Editing a helical minibinder against a DUF4783 domain

A tyrosine, flanked in sequence by an arginine and a leucine, sits on one strand of the site considered here. The site is mostly strands, with mixed hydrophobic, polar and charged side chains, and belongs to a DUF4783 domain-containing protein from Sphingobacteriales bacterium UPWRP_1. All structures and effects described here were computed from predicted interfaces, and none was measured.

Target sequence: MKKLFWSAIVMVTFLLTMPMQAQSNINESVRTALKSGNAASLAQYLAANIDIVTPDDDDRFSKTEAVLKLSHFFAQYRPTSFVIKHETNAPNGARYLIGNLGTSGGIFRTSMLIRNNAIVEIAFEQ

Starting binder sequence: SEEPEGSESESEAIRRAIQALLELMDRINQRRRAAAGDNEDDEDDKSLREAKKELRSFIRFLEQALQ

This is the structural model for those sequences.
């Protein structure tokens, strides 16, 4: 048991030895867009096709459809803050950004999968 | 209580586990996109969505362990 646990940790550690990339520029832009509830300003960081998960949606959208979905979500849950809690780089060049979106309707755990400086998935969970 | 020192801290190990699980979620998303062209049926897509929900729940659990 213990040996298996440590072997898994070592393999995960090797996955984390990839070079860090300068990804704080998209972090700042996404933080600002999410905090302001400005789906249009998020559009420039959305992939051409993006998975969006909300309490009522779990589907793949074009960028144009995603902006509309996010606008609707932000109208329903008006953001007031966004705090990044966890950032990690994956060996395949993917990046995960996890934070808390404070809204008029409560706090949503927000996770974003980012590849090539574009969001390919965003999930809001309560 | 105290964490074992023989490796990096338990917190670092948990962070790397989270990263591996997030990579798995990315691969599931890739499979969902590949299946969409051949499969209009909700069942395969629903199974992949359910798997991602389980992964998110486990990641959330691991995040709590980091606090």
């Amino acid at each position: 048991m213990k040996k298996l646990f440590w072997s898994a940790i070592v393999m995960v550690t090797f996955l984390l030895t990839m070079p860090m990339q300068a990804q704080s520029n998209i972090n700042e832009s996404v933080r600002t867009a999410l905090k302001s509830g400005n789906a249009a300003s998020l559009a420039q960081y959305l992939a051409a096709n993006i998975d969006i998960v909300t309490p009522d949606d779990d589907d793949r959208f074009s960028k144009t459809e995603a902006v509309l979905k996010l606008s609707h979500f932000f109208a329903q849950y008006r953001p007031t803050s966004f705090v990044i809690k966890h950032e990690t780089n994956a060996p395949n060049g993917a990046r995960y950004l996890i934070g808390n979106l404070g809204t008029s309707g409560g706090i949503f755990r927000t996770s974003m999968l980012i590849r090539n400086n574009a969001i390919v998935e965003i999930a809001f969970e309560q | 209580s105290e964490e074992p020192e023989g490796s990096e801290s338990e917190s670092e190990a948990i962070r790397r586990a989270i990263q591996a699980l997030l990579e798995l979620m990315d691969r599931i998303n890739q499979r969902r996109r590949a299946a969409a062209g051949d499969n209009e049926d909700d069942e395969d897509d629903k199974s992949l969505r359910e798997a991602k929900k389980e992964l998110r729940s486990f990641i959330r659990f691991l995040e709590q362990a980091l606090q």

The binder was a 67-residue design with two helices joined by a loop. Each trial edited the best design so far, called the baseline, and was compared with it. The starting design could not be placed on the target with any confidence.

Trial 1 made the edit R33M in the binder's first helix and gave a far better predicted binder. With arginine there had been no reliable complex to inspect, whereas methionine lay against target N49, I50 and R60. A flexible, uncharged side chain plausibly suited this patch, since it could cover the isoleucine without bringing a positive charge up to the target's arginine. M33 was carried forward in the new baseline.

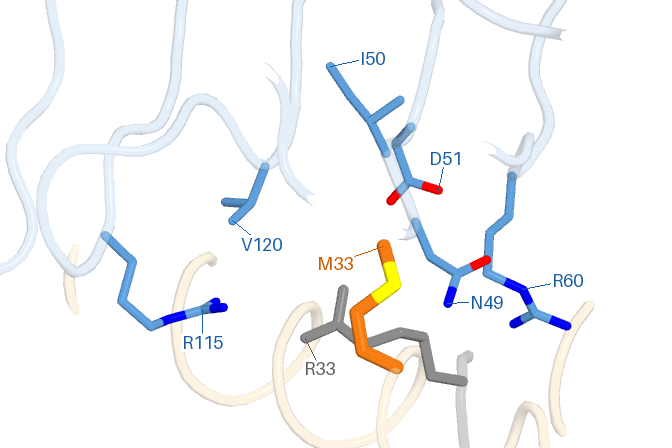
R33M near target N49, I50 and R60, with the old side chain gray, the new one orange and target residues blue. Here and below, any dashes link polar atoms that lie close in one sampled model; the text counts only contacts that most of the models share.

In trial 2, Q30F in the first helix was predicted to be strongly deleterious. The glutamine had rested against target R115, and with phenylalanine the binder no longer had a dependable placement. A rigid ring may have fitted poorly where a slender polar side chain had lain, but there were no new contacts to test that idea. Q30 stayed.

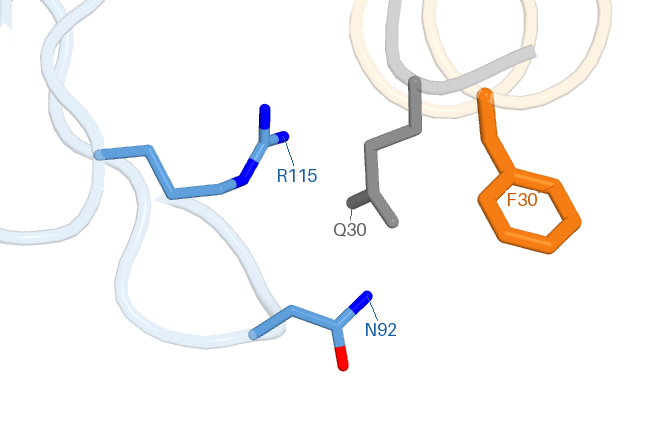
Q30F beside target N92 and R115.

Trial 3 tried R60E in the binder's second helix, and the edit was predicted to be neutral. Binder R60 had leaned on target R109, despite their like charges, and hydrogen-bonded to the backbone of target Q126. Glutamate kept only the packing. Elsewhere, binder D45 lost its salt bridge to target R60, and binder R56 left target V53. Relief of the repulsion may have offset these losses. The baseline was unchanged.

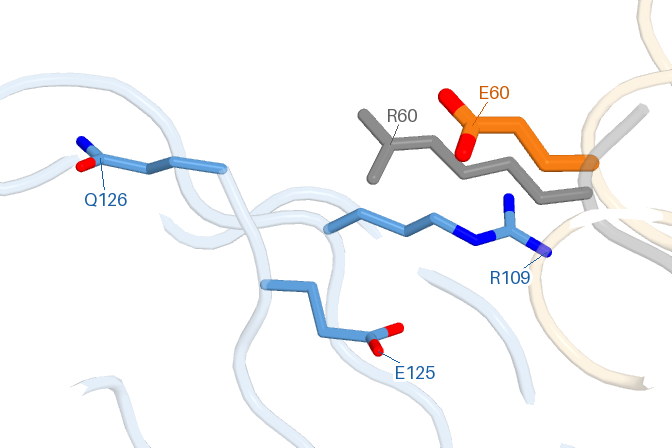
R60E with target R109, E125 and Q126.

E23K, the first-helix edit of trial 4, produced a much poorer predicted binder. The glutamate had touched P91 in a target loop, and with lysine no trustworthy complex emerged. A positive charge may have been unwelcome here, although contact with a proline did not explain so large an effect. E23 was retained.

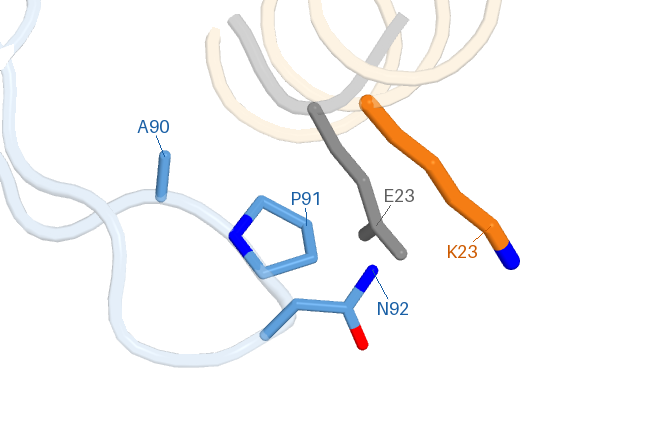
E23K next to target A90, P91 and N92.

Trial 5 returned to binder position 60 with R60V, which was predicted to be deleterious. Like glutamate, valine still touched target R109 and gave up the bond to target Q126. Binder D26 also lost a backbone hydrogen bond with target R115, and binder R56 again left target V53. Since glutamate had been tolerated, losing the positive charge was an unlikely cause. Valine is short, branched near the backbone and a weaker helix former, which may have mattered more. The edit was dropped.

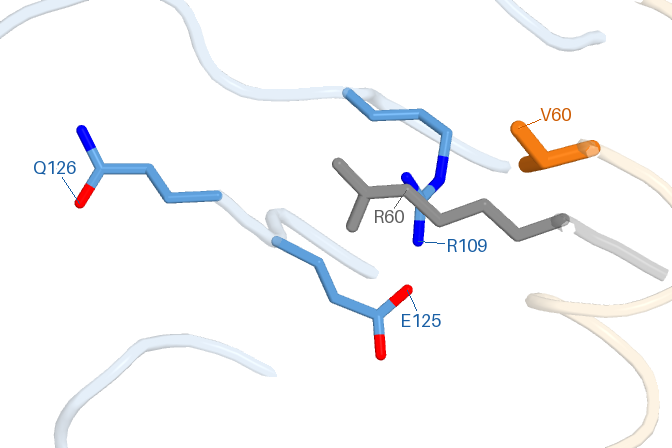
R60V with target R109, E125 and Q126.

Trial 6 combined L22V in the first helix with E40D in the connecting loop, and the result was a far better predicted binder. Valine sat against target T88, A90 and Y96, just as leucine had, while binder I18 gained contact with target T88. Binder E40 had formed a salt bridge with target R60, but the shorter aspartate had no lasting partner. The smaller residue at 22 may have let the helix settle closer to the strands, though neither edit was tested alone and neither could take the credit. Both entered the baseline.

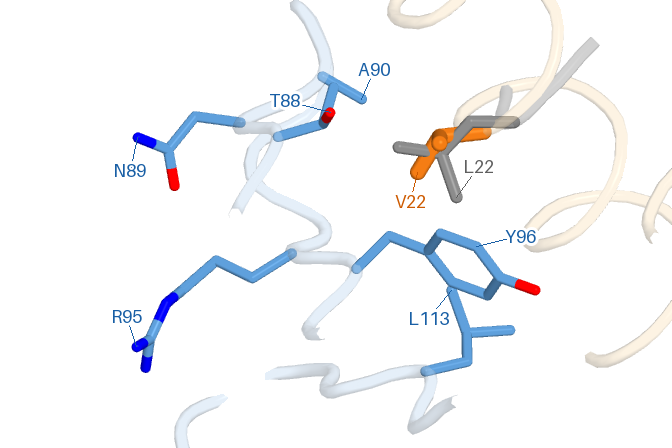
L22V among target T88, A90, Y96 and L113.

In trial 7, I18L and Q67D together were predicted to be neutral. Binder I18 had packed against target T88, whereas leucine only grazed target H86 and T88. Position 67, at the binder's end, stayed clear of the target with either residue. Binder Q19 and R49 lost hydrogen bonds to the backbones of target N89 and D58, respectively, which suggested that those bonds were dispensable. Neither edit was kept.

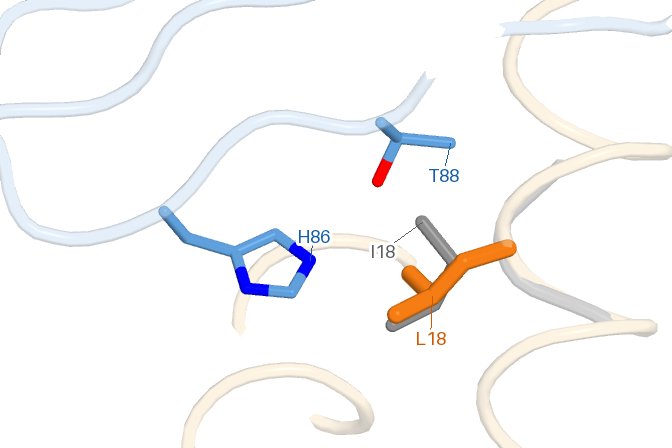
I18L beside target H86 and T88.

Trial 8 paired I59R with R60V in the second helix and yielded a much poorer predicted binder. Binder I59 had lain against target Y96. Arginine kept that contact, reached target I98 and hydrogen-bonded to target T88, while valine at 60 still touched target R109. However, binder E63 lost its salt bridge to target R109, and binder R49 its bond to target D58. A charge on this largely hydrophobic patch may have cost more than the added contacts returned, but R60V had been unfavorable on the earlier baseline and could have shared the blame. Both were discarded.

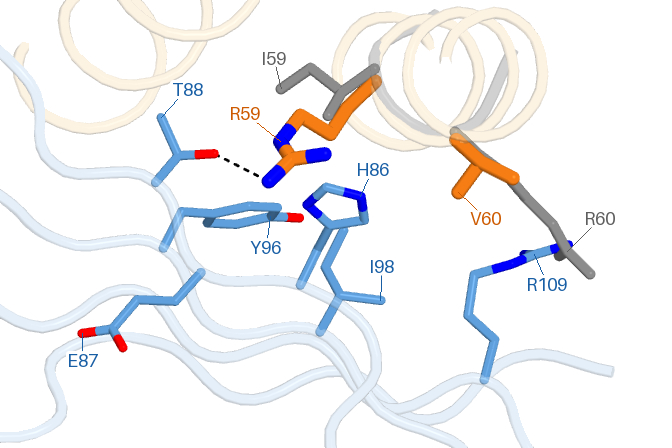
I59R and R60V near target T88, Y96, I98 and R109, with the old binder laid onto the new pose.

The edits of trial 9, D26S and N29W in the first helix, were jointly predicted to be deleterious. Binder D26 had hydrogen-bonded to target N92, packed against target A94 and L113, and held target R115 through a salt bridge and a backbone hydrogen bond. Serine managed only a hydrogen bond to R115. Binder N29 had hydrogen-bonded to target D51, R115 and the backbone of V120, and touched target L113 and V120. Tryptophan lay on R115 and V120 and kept the backbone bond, but lost the other polar links. Binder M33 also slipped off target I50 and R60. The pair seemed to have dismantled a polar network, and the baseline stood.

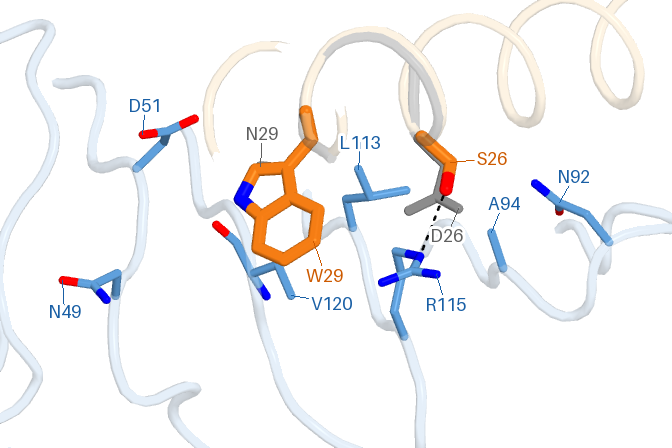
N29W and D26S with target D51, N92, L113, R115 and V120.

Trial 10 put N29W together with I59R, making a far poorer predicted binder. Tryptophan again rested on target R115 and V120, this time with none of the asparagine's hydrogen bonds. Arginine at 59 stayed on target Y96, as isoleucine had, but brought its charge close to target R109. Binder D26 lost its contact with target L113 and its backbone bond with target R115, and binder Q19 left target T88. New packing of binder D26 on target R115 and a salt bridge from binder R60 to target E125 evidently did not compensate. Neither edit was adopted.

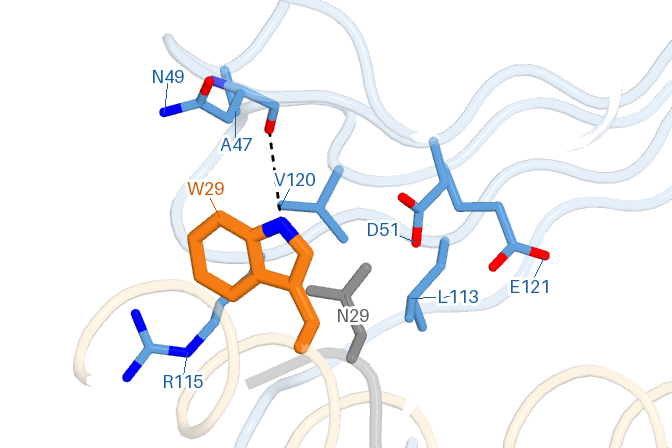
N29W among target D51, L113, R115 and V120.

Trial 11 tested N29W alone, and it was predicted to be deleterious. The ring touched target R115 and V120, but the asparagine's hydrogen bonds were gone. Binder D26 and R49 lost their backbone bonds with target R115 and D58, and binder M33 left target I50. A small amide, able to both donate and accept hydrogen bonds, probably suited the space between target D51 and R115 better than a bulky ring. The loss was smaller than in trial 10, implying that I59R had added a penalty there. N29 remained.

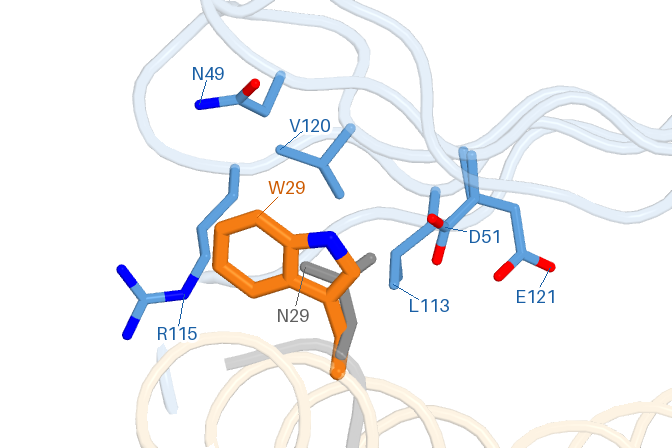
N29W with target D51, R115, V120 and E121.

For trial 12, M25A in the first helix and E63T in the second left predicted binding essentially unchanged. Binder M25 had covered target Y96, while alanine merely brushed target L113. Binder E63 had packed against target H86 and I98 and formed a salt bridge with target R109, whereas threonine reached only H86. Binder R49 also lost its bond to target D58. These contacts apparently mattered little, perhaps in part because binder V22 and I59 also lay against the tyrosine. The baseline was kept.

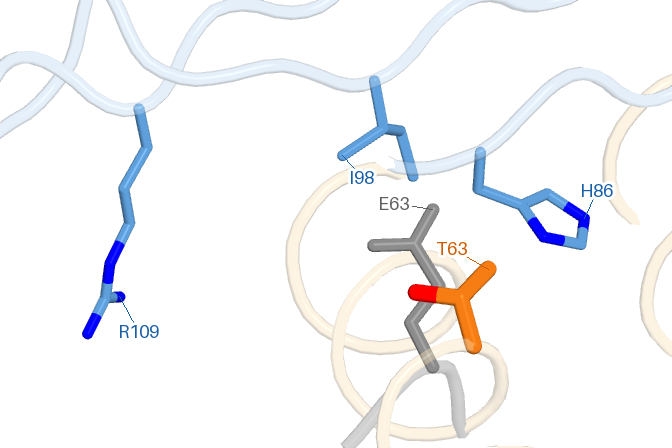
E63T near target H86, I98 and R109.

G37R, in trial 13, was predicted to be neutral. Neither glycine nor arginine at this binder loop position engaged the target consistently, so the added charge presumably faced solvent. It was not carried forward.

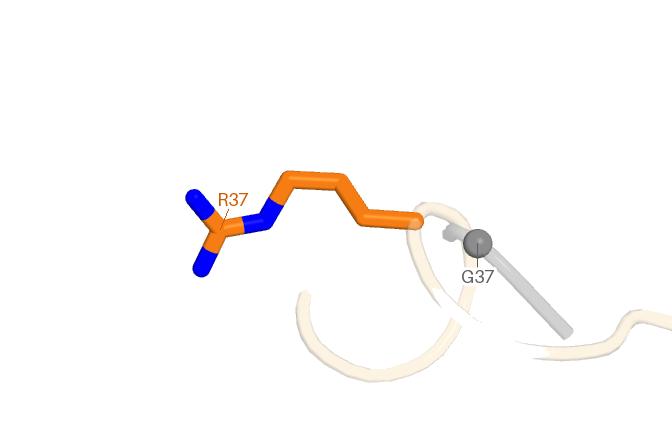
G37R, with no target residue close enough to be drawn.

Trial 14 introduced A35M and R49K, giving neither a better nor a poorer predicted binder. At position 35 in the first helix, methionine only skimmed target R60, as alanine had. At position 49 in the second, lysine reproduced the arginine's packing on target D58 and its hydrogen bond to that residue's backbone. One long basic side chain seemed to serve as well as another, and the baseline did not change.

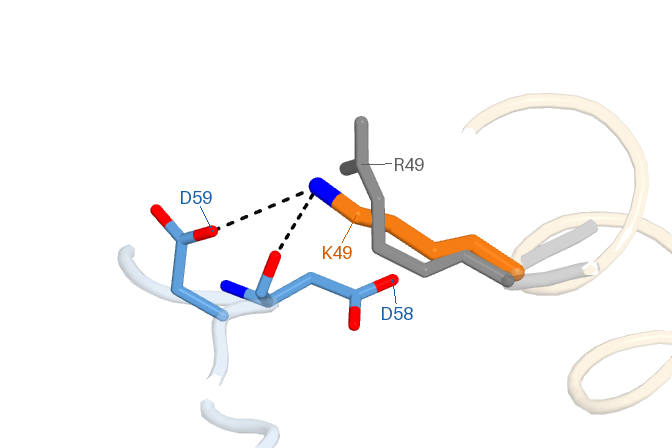
R49K beside target D58 and D59.

In trial 15, the second-helix pair R60Q and E63K was predicted to be neutral. Glutamine kept the arginine's packing on target R109 without the like charge. Lysine kept the glutamate's packing on target H86 and I98 without the salt bridge to R109, and binder R56 gained contact with target E125. Removing a repulsion and an attraction may have balanced out, or charge may have counted for little at this edge. Neither edit was retained.

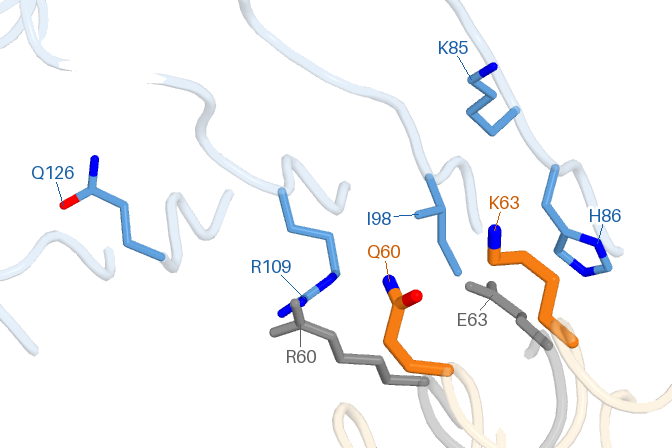
E63K and R60Q with target H86, I98 and R109.

Trial 16 shortened a first-helix side chain with L21A, to no appreciable predicted effect. Neither residue made a persistent contact with the target, and alanine suits helices well, which probably explained the tolerance. L21 stayed.

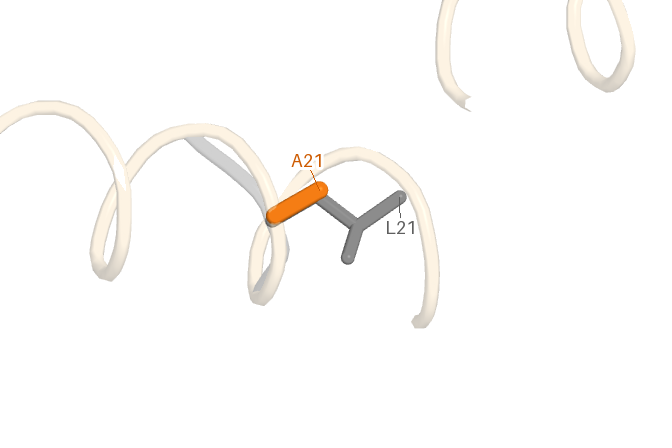
L21A, with no target residue near enough to appear.

I18L by itself, in trial 17, was predicted to be neutral. As in trial 7, the isoleucine's packing on target T88 gave way to a glancing touch on target H86 and T88. The exact shape of this side chain seemed unimportant, and I18 was left in place.

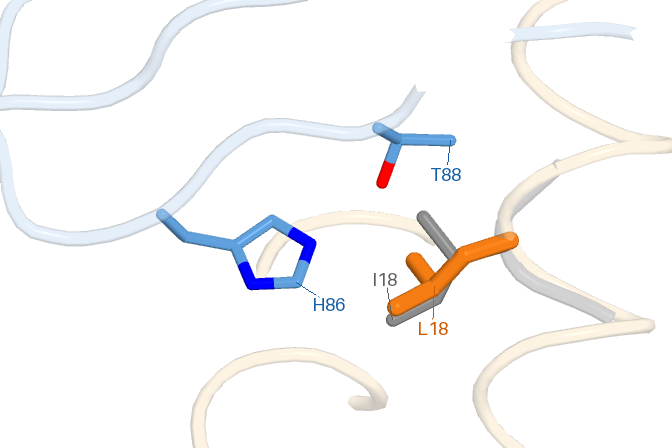
I18L next to target H86 and T88.

Trial 18 made the edit E63S, and predicted binding stayed about level. Serine touched target H86 but lost the glutamate's contacts with target I98 and R109. Binder R60 found new hydrogen bonds to target N100 and the backbones of target G99 and T110, while binder R49 lost its bond to target D58. Together with the threonine and lysine variants, this suggested that the salt bridge at 63 was optional. The baseline held.

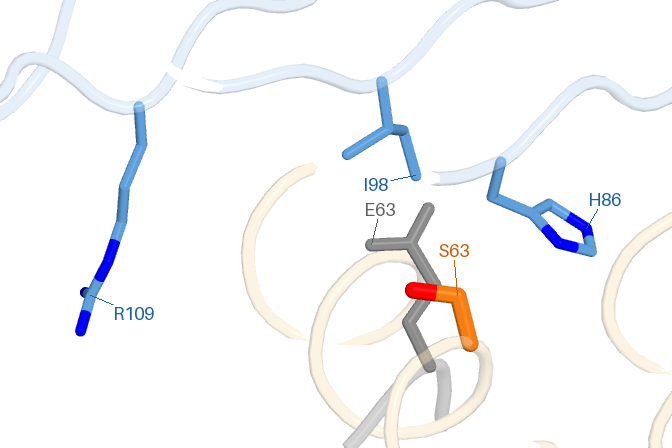
E63S near target H86, I98 and R109.

With E23Q, trial 19 gave an edit predicted to be neutral. In this baseline the glutamate rested against target N92, and glutamine did the same. A negative charge thus appeared unnecessary. The failure with lysine, seen on an earlier baseline, more likely reflected its positive charge or its shape. E23 was kept.

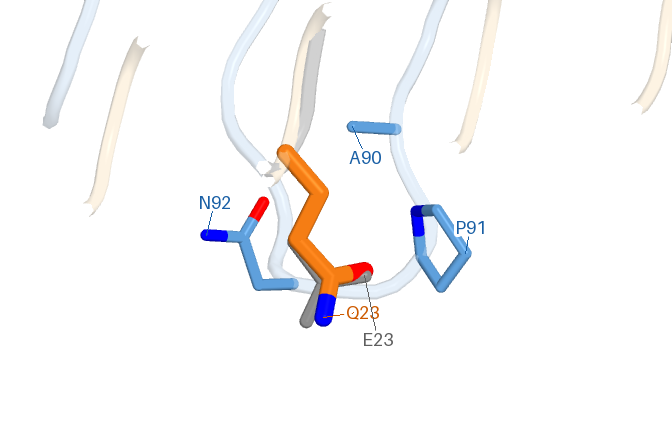
E23Q beside target A90, P91 and N92.

The best design overall came from trial 6 and carried L22V, R33M and E40D. It was a far better predicted binder than the start, and its interface was modelled with confidence.

Final binder sequence: SEEPEGSESESEAIRRAIQALVELMDRINQRRMAAAGDNDDDEDDKSLREAKKELRSFIRFLEQALQ

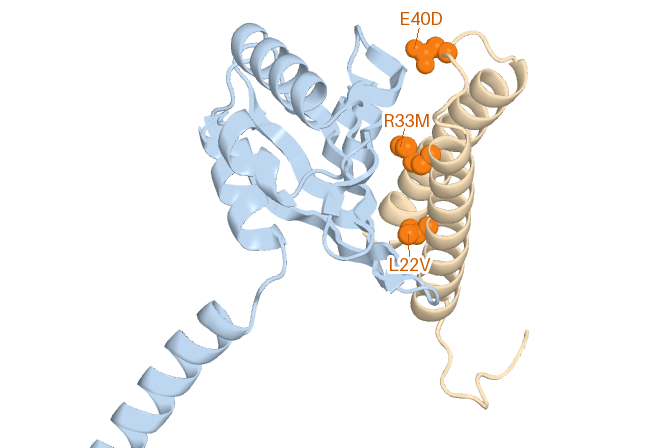
The final complex, with the target pale blue, the binder pale orange and side chains that differ from the start as orange spheres.

Against this target, the predictions favored a first helix with hydrophobic contacts on either side of a polar center. On one side, binder position 33 did far better with methionine than arginine against target N49, I50 and R60. On the other, compact V22 lay on target T88, A90 and Y96, though its benefit could not be separated from that of E40D. Between them, the predictions favored small, hydrogen-bonding N29 at target D51 and R115, and slender Q30 against R115. Binder D26 completed that network with a salt bridge, but was never edited alone.

On the second helix, the predictions favored hydrophobic I59 over arginine against target Y96, and a long polar residue at binder position 60, beside target R109. Binder R32, D45, K52 and R56 formed salt bridges to target D51, R60, E121 and E125, but their importance went untested. Binder positions 18, 21, 25, 35, 37, 49, 63 and 67 tolerated the substitutions tried. The changes predicted to be worth avoiding were bulky aromatics at 29 and 30, positive charges at 23, 33 and 59, and valine at 60.